# Reshaping a minibinder against an EfeO-type cupredoxin-like domain

A charged glutamate, set in a strand near a leucine and a valine, marked the binding site on the target, an EfeO-type cupredoxin-like domain-containing protein from the Sinorhizobium/Ensifer group. A 93-residue minibinder faced it with a long loop and two helices.

Target sequence: MRAVILLTMVGTVSASVCHAGERRIGMAGMAYSPSMIEAKVGDMLVFVNDDTQAHNVLIATVGFSTDLGKQDPGSQTTLTVRKSGRFDVECVIHEGMHARVVVRP

Starting binder: MRIEAEVDGRRYSKEVEPAEWGSYGIDEGPNKPLIRVRHAIRQARSAAELEAALRAILDAAEEVPEQLIRYLARVARRQAARLGLAGRLRISV

Computed backbone of the complex, before any changes:
């Protein structure tokens, strides 16, 4: 996981700062782990590819839609959730690979 | 790449150069045409509506990466199956 987002603010950070809310989601075995994610507005979702195959993070839900592209083995990508609601995450490479995200205010 | 589709004997084909698949942020890249076409497929309730959605795949194919075209084809096949139309639809990517 990239440490820059976990432990510090930019600048002359950070002494007494609380860590940003991060939710780690693993991608391995044709699955997201966990497959049900609870988050709050402002949290950062960190998708980490722990597999030997490429995966993808697609959100097709209206109001949340984005494609975070291809994640090669060992890579990660992030999504900061900026509004409350519910959306699904799926991989366009592997059928049946999906998760549900619920974002509270 | 060549995309071929058939619904009830009516055939469609298109030769396209798909967009590159890179990393995109929220509201970037091919997100809008992908979402629009996916929604149209999932809202189809008849062979005619599914055929219109398949034509929308062809119309958007130059705007989305190959992997997303293949994904939309899977979404279309799944919707056809839900409607009992699997034998009336064929799509090859």
């Amino acid at each position: 996981m990239r440490a820059v987002i976990l432990l510090t603010m930019v600048g002359t950070v950070s002494a007494s700062v609380c860590h940003a809310g991060e939710r780690r989601i693993g991608m391995a075995g044709m699955a997201y782990s966990p497959s049900m994610i609870e988050a709050k507005v402002g949290d950062m979702l960190v998708f980490v590819n722990d597999d030997t195959q490429a995966h993808n993070v697609l959100i097709a839900t209206v109001g949340f839609s984005t494609d975070l592209g291809k994640q090669d083995p060992g890579s990660q990508t992030t999504l900061t959730v900026r509004k409350s609601g519910r959306f699904d995450v799926e991989c366009v490479i592997h059928e049946g690979m999906h998760a549900r995200v619920v974002v509270r205010p | 790449m060549r995309i071929e589709a058939e619904v009830d004997g009516r055939r469609y084909s298109k030769e396209v150069e798909p967009a590159e698949w890179g990393s995109y942020g929220i509201d970037e890249g091919p997100n809008k045409p992908l979402i629009r076409v996916r929604h149209a497929i999932r809202q189809a309730r008849s062979a005619a509506e599914l055929e219109a959605a398949l034509r929308a795949i062809l119309d958007a194919a130059e705007e989305v990466p190959e992997q997303l075209i293949r994904y939309l084809a899977r979404v279309a096949r799944r919707q056809a199956a839900r409607l009992g139309l699997a034998g009336r639809l064929r799509i090859s990517v």

All structures, and all effects on binding, were computed rather than measured. Each variant was built from and compared with the best design so far, called the reference.

## The loop and helices around target Val92

The first variant combined Trp21Asp, Arg38Leu, Leu68Ser and Tyr71Gln. In the binder's loop, Trp21 had rested against target Asn56, Gly69, Lys70, Val92 and Ile93 and hydrogen-bonded to Asp67. Arg38, on helix 1, had touched target Ala60 and formed a salt bridge with Glu90. On helix 3, Leu68 and Tyr71 had met target Val92, with the tyrosine also touching Leu58 and hydrogen-bonding to Glu90.

The prediction classed this variant as strongly affinity-reducing. No reliable pose emerged, plausibly because two aromatic rings and both partners of target Glu90 had gone at once.

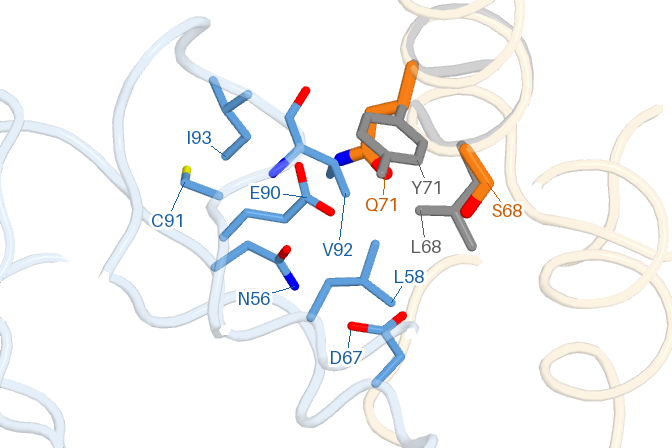
Tyr71Gln and Leu68Ser, laid onto the earlier pose near target Leu58, Glu90 and Val92, with old side chains gray, new ones orange and target residues blue. Here and below, any dashes link polar atoms that lie close in one sampled model; a bond that most other predictions lack is treated as absent in the text.

Asn31Tyr and Arg74His altered a loop residue that had grazed target Thr66 and Asp67, and a helix 3 arginine that had touched target Glu95 and hydrogen-bonded to the Val92 backbone. Per the model, the pair probably impaired recognition severely. The binder could not be placed with confidence. Histidine may have been too short for the backbone bond, or tyrosine too bulky for the loop.

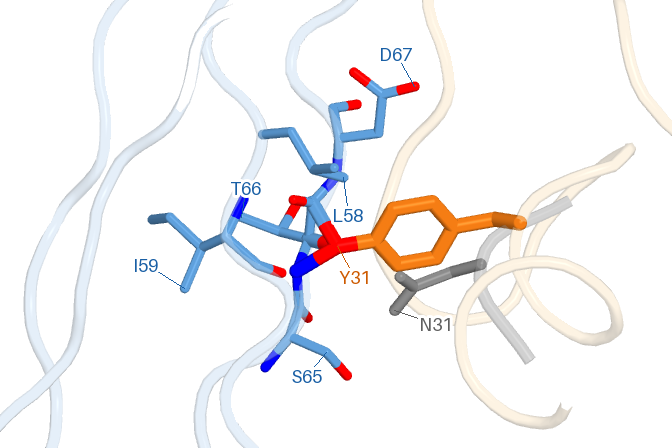
Asn31Tyr beside target Ser65, Thr66 and Asp67.

Lys32Phe changed a loop residue with no steady partner, while Leu68Asn replaced a contact with target Val92. Introducing both was predicted to raise binding, and this variant became the reference. Phe32 lay against target Thr66 and Asp67, whereas Asn68 only brushed target Asp67 and Val92. The ring's new packing probably outweighed what the leucine had supplied.

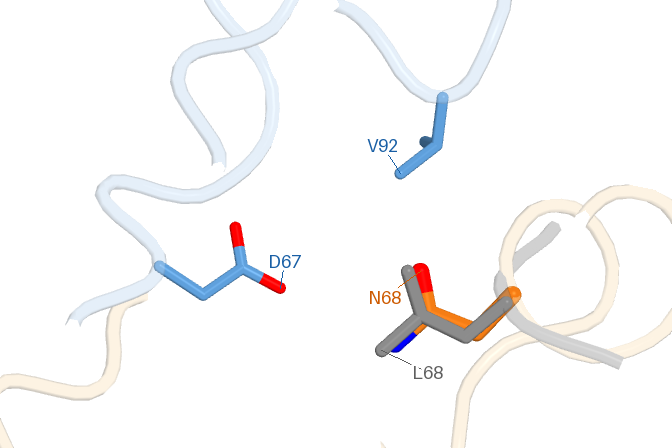
Leu68Asn beside target Asp67 and Val92.

Trp21Gln, Phe32Thr, Arg38His and Tyr71Leu replaced that ring, the broadly packed tryptophan and both partners of target Glu90. In silico, they lowered affinity sharply. No dependable complex formed, so the loss could not be traced to one position.

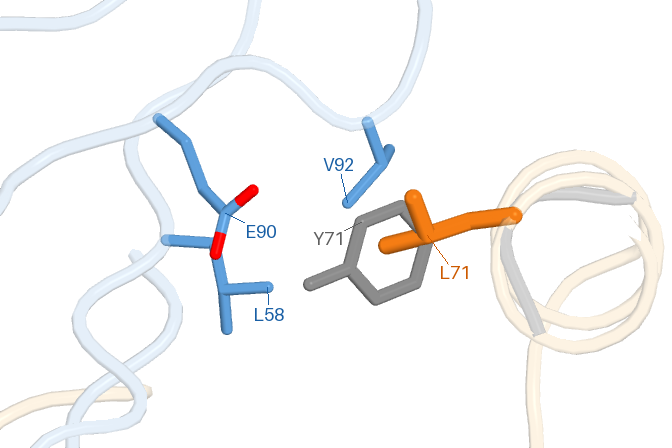
Tyr71Leu, laid onto the earlier pose, with target Leu58, Glu90 and Val92.

## The loop along target Asp67 to Lys70

Trp21Met alone exchanged the ring system spanning target Asn56, Gly69, Lys70, Val92 and Ile93 for a flexible chain. The model suggested that affinity was lower than before. Met21 kept target Asn56, Lys70 and Ile93 but lost Gly69 and Val92. Binder Gly22, Tyr24 and Gln67 gained contacts without making up the difference, which suggested that the site favored a broad, flat side chain.

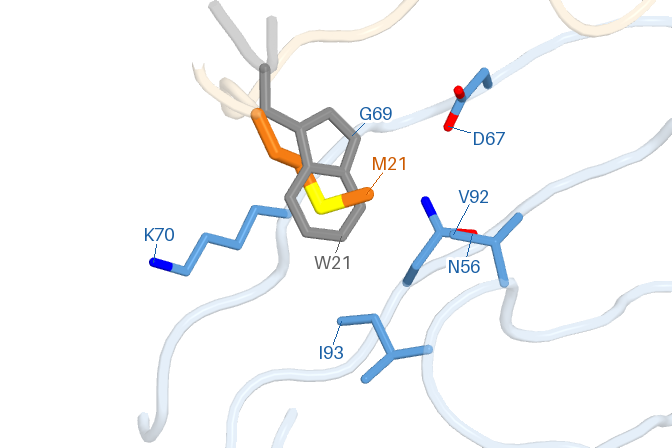
Trp21Met among target Asn56, Gly69, Lys70, Val92 and Ile93.

Trp21Glu and Arg38Met removed the same tryptophan along with the salt bridge to target Glu90. This variant was much the weaker predicted binder. Glu21 retained only target Lys70, and Met38 only target Ala60. A negative charge near the lysine apparently could not repay the lost packing and ion pair.

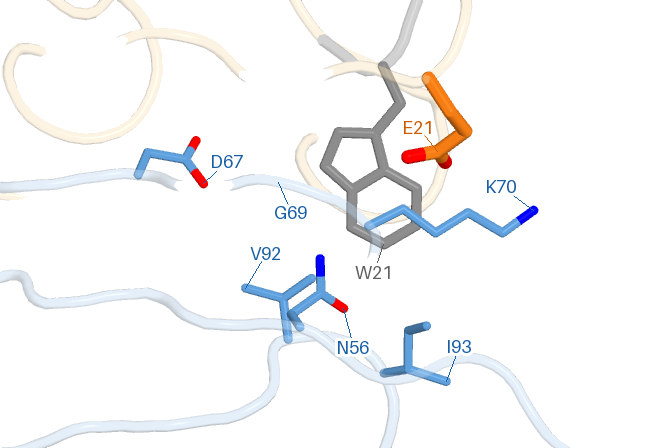
Trp21Glu with target Asn56, Asp67, Lys70 and Ile93.

Tyr24Lys, Ile26Val, Glu28Asp and Arg78Asn came together. In the loop, Tyr24 had skimmed target Asp67, Ile26 had skimmed target Thr66, and Glu28 had lacked a steady partner. Arg78, on helix 3, had formed a salt bridge with target Glu95.

The set was computed to be affinity-enhancing and was carried forward. Val26 made a backbone-to-backbone hydrogen bond with target Asp67, while the other new residues touched the target only lightly. A better-seated loop may have offset the lost salt bridge, though no change was tested alone.

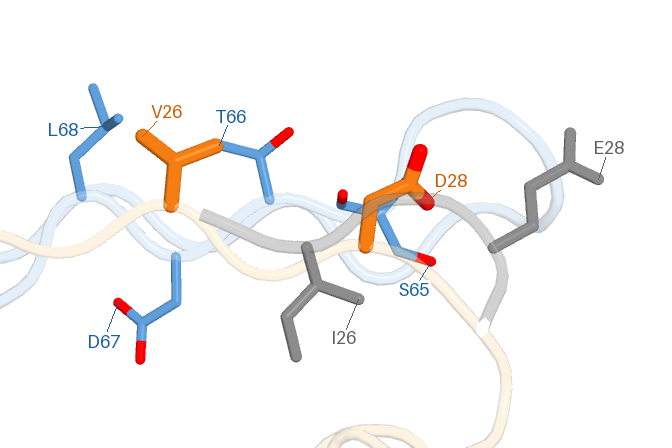
Ile26Val and Glu28Asp along target Ser65 to Leu68, with the old binder laid onto the new pose.

## Around target Glu90 and Ala60

Tyr71Trp enlarged the residue that had lain on target Leu58, Glu90 and Val92 and hydrogen-bonded to the glutamate. Per the model, this single change probably impaired recognition greatly. Trp71 still met target Leu58 and Val92 but lost Glu90, and a new bond from binder Asn68 to target Asp67 did not compensate. Tyrosine likely suited this mixed patch because its ring covered nonpolar surface while its hydroxyl reached the carboxylate.

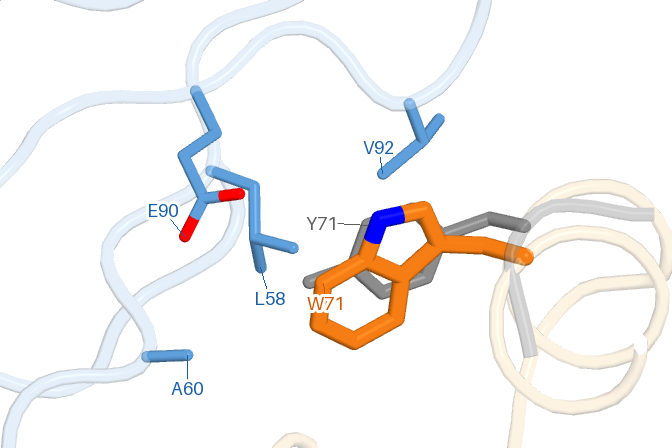
Tyr71Trp with target Leu58, Ala60, Glu90 and Val92.

Trp21Phe and Arg38Ser shrank the loop's large aromatic residue and the arginine reaching target Ala60 and Glu90. Introducing them was expected to lower binding substantially. Phe21 held target Lys70, Val92 and Ile93 but missed Asn56 and Gly69, and Ser38 scarcely reached target Ala60. Binder Arg42 took over the salt bridge and His39 met target Val62, so a substitute partner for target Glu90 seemed insufficient here.

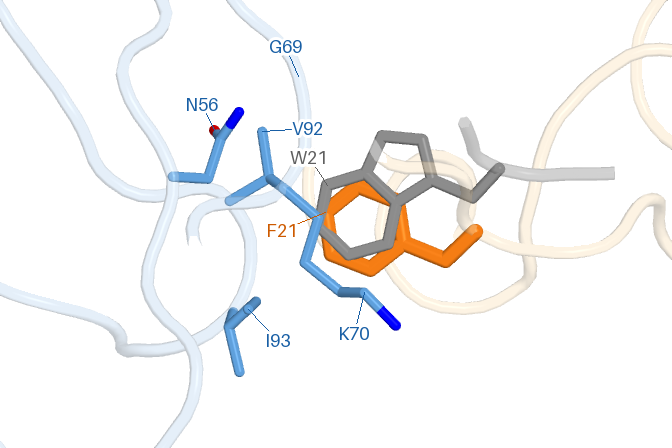
Trp21Phe among target Asn56, Gly69, Lys70, Val92 and Ile93.

Asp27Arg reversed a loop charge lying just within reach of target Asp67, and Arg38Met again removed a partner of target Glu90. The model left affinity lower than before. Arg27 made backbone hydrogen bonds with target Thr66 and Asp67, while Met38 kept only target Ala60. The missing salt bridge probably cost more than the loop gained.

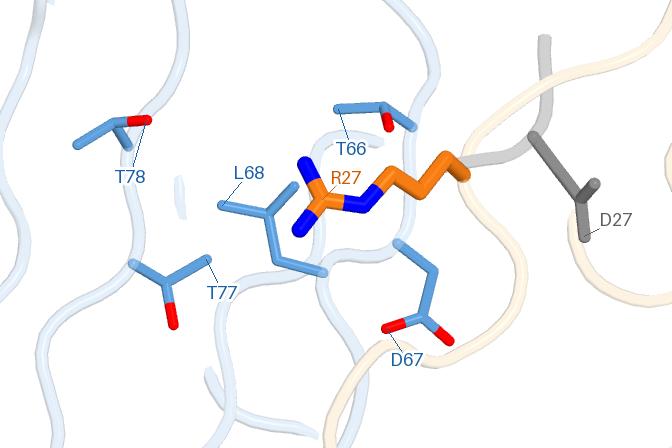
Asp27Arg near target Thr66, Asp67 and Leu68.

Ile35Arg replaced a helix 1 residue nestled against target Ala60 and Ser65, and Arg74Glu replaced the arginine serving target Val92 and Glu95. The resulting variant was predicted to be by far the weaker binder. Its pose was uncertain, but a bulky charge against alanine and an acid facing target Glu95 were both plausible liabilities.

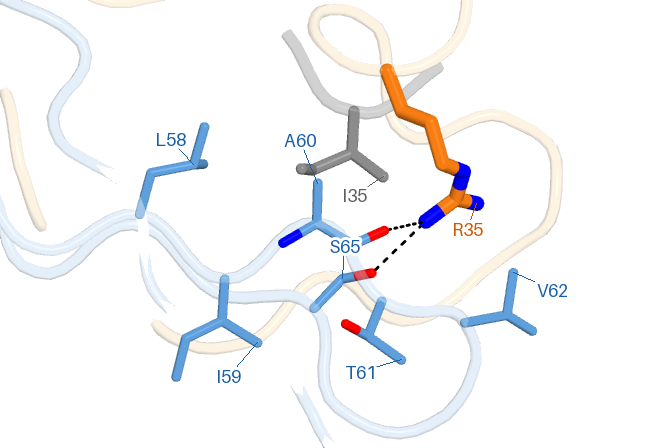
Ile35Arg with target Leu58, Ala60, Val62 and Ser65.

## The target backbone from Ser65 to Asp72

Trp21Gln and Asp28Arg changed the tryptophan beside target Lys70 and an aspartate that had grazed target Ser65. The computed verdict was affinity-reducing. Gln21 kept only a faint contact with the lysine, Arg28 found no steady partner, and binder Ile35 left target Ala60. Lost packing was the likeliest cause.

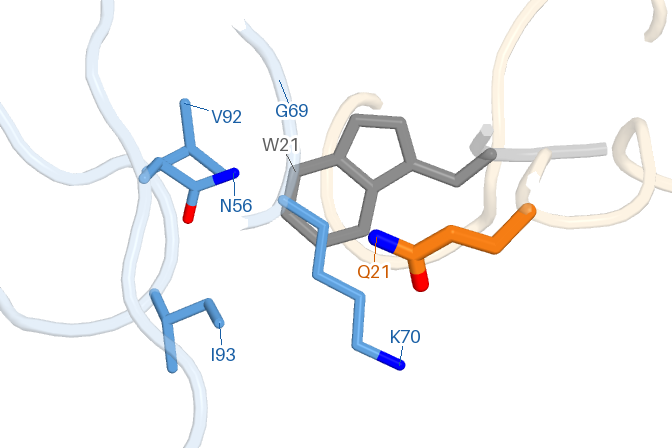
Trp21Gln with target Asn56, Lys70, Val92 and Ile93.

Gly22Arg added a side chain where the binder's backbone had bonded to that of target Lys70, and Asn78Arg lengthened a residue that had hardly reached target Glu95. Per the model, the pair probably enhanced recognition, and both entered the reference. Arg22 preserved the backbone bond, Arg78 restored the salt bridge, and binder Ser23 gained a hydrogen bond to target Asp72. Either added interaction could have helped.

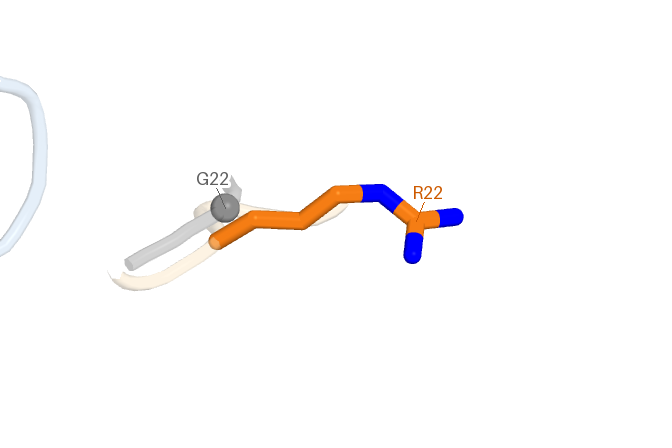
Gly22Arg, with no target residue close enough to be drawn.

Arg22Met, Leu34Ser, Arg38Val and Tyr71Gly altered the backbone partner of target Lys70, a helix 1 contact with target Leu58, and both partners of target Glu90. Introducing them was predicted to lower binding steeply. The model settled on no trustworthy arrangement, probably because little remained to cover the leucine or pair with the glutamate.

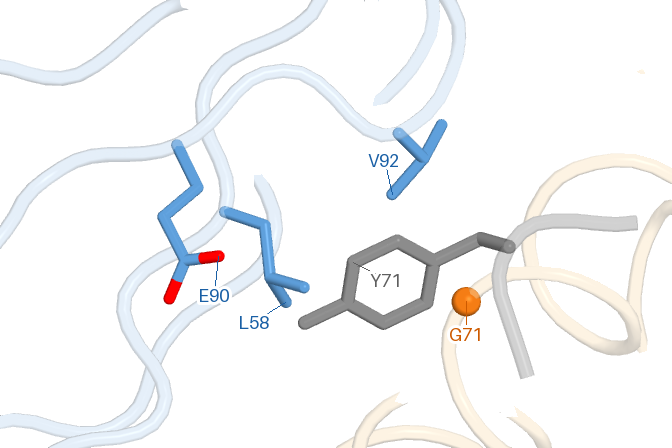
Tyr71Gly facing target Leu58, Glu90 and Val92.

Lys24Asn shortened a loop residue that had leaned on target Leu68 and Gly69. In silico, it raised affinity, and the variant became the reference. Asn24 hydrogen-bonded to target Gln71 and Thr77 and paired backbones with Lys70, while binder Gly29 gained a backbone bond to target Ser65. The compact amide, able both to donate and to accept hydrogen bonds, seemed to suit this polar edge.

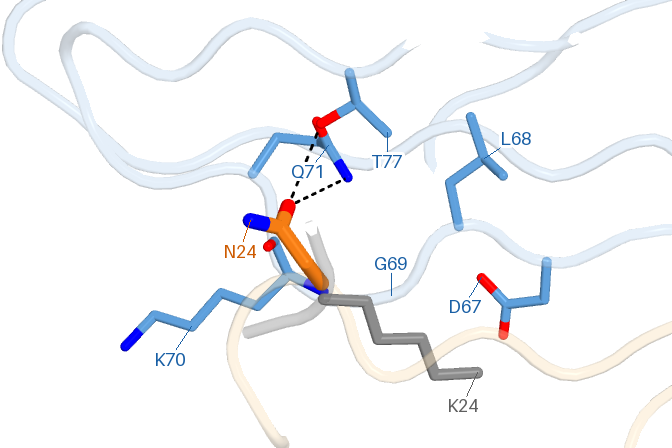
Lys24Asn with target Leu68, Gly69, Lys70, Gln71 and Thr77.

Asn24Glu and Gly29Ile replaced that amide and the glycine bonded to target Ser65. The model suggested far lower affinity than before. Glu24 had no stable contact, binder Val26 left target Leu68, and binder Asp27 lost its backbone bond to target Asp67, which bonded to binder Ile29 and Asn31 instead. The loop had apparently slipped out of register.

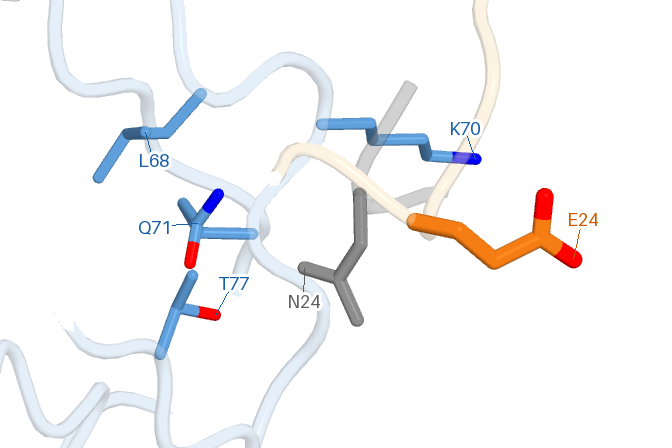
Asn24Glu with target Leu68, Lys70, Gln71 and Thr77.

Trp21Asp, Gly25Thr, Gly29Phe and Phe32Arg all fell in the loop. Trp21 had covered target Asn56, Gly69, Lys70 and Ile93, and Gly25 had brushed target Asp67 to Gly69. Gly29 had bonded to target Ser65, and Phe32 had lain across target Ser65 to Asp67.

This variant was modelled as much the weaker binder. Asp21 held only target Lys70, Thr25 grazed target Leu68, and Phe29 had no lasting partner. Although Arg32 bonded to the backbone of target Asp67, binder Arg22 and Asp27 lost their backbone pairings. Losing the original rings and two flexible glycines may have unseated the loop.

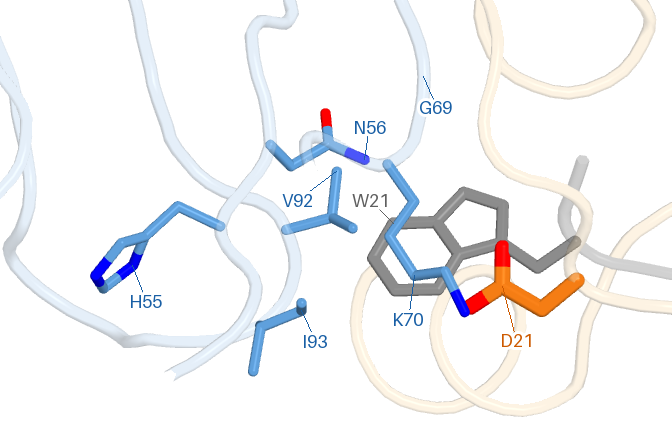
Trp21Asp with target Asn56, Gly69, Lys70 and Ile93.

## The whole interface

The best design was the reference established by Lys24Asn, with far better predicted binding than the start. It differed from the starting binder by Gly22Arg, Tyr24Asn, Ile26Val, Glu28Asp, Lys32Phe and Leu68Asn, and its interface was modelled with confidence.

Final binder: MRIEAEVDGRRYSKEVEPAEWRSNGVDDGPNFPLIRVRHAIRQARSAAELEAALRAILDAAEEVPEQNIRYLARVARRQAARLGLAGRLRISV

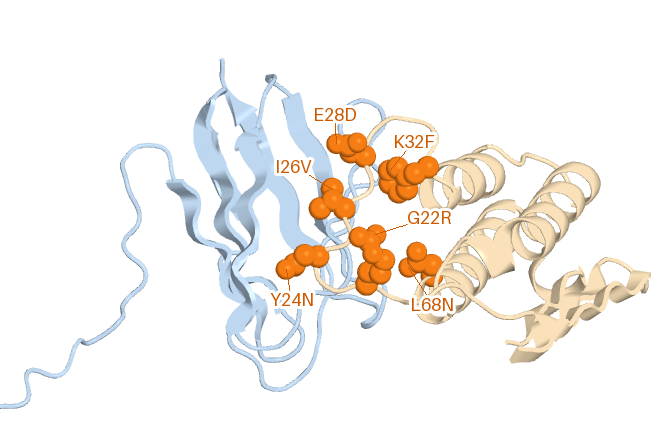
The final complex, with the target pale blue, the binder pale orange and side chains that differ from the start as orange spheres.

The predictions favored tryptophan at binder position 21 for broad packing, tyrosine at 71 to cover target Leu58 and Val92 while bonding to Glu90, and asparagine at 24 for target Gln71 and Thr77. Single changes supported each of these.

Evidence from combined changes was less direct. It favored binder arginines at 38 for target Glu90, at 74 for the target Val92 backbone and, more tentatively, at 78 for target Glu95. It also favored nonpolar side chains at binder positions 26, 32, 34 and 35, and glycine at 29, with the loop pairing along the backbone of target Ser65, Asp67 and Lys70. The predictions argued against shrinking binder Trp21, removing either partner of target Glu90, placing acids at binder positions 21, 24 or 74, and putting a bulky side chain at 29.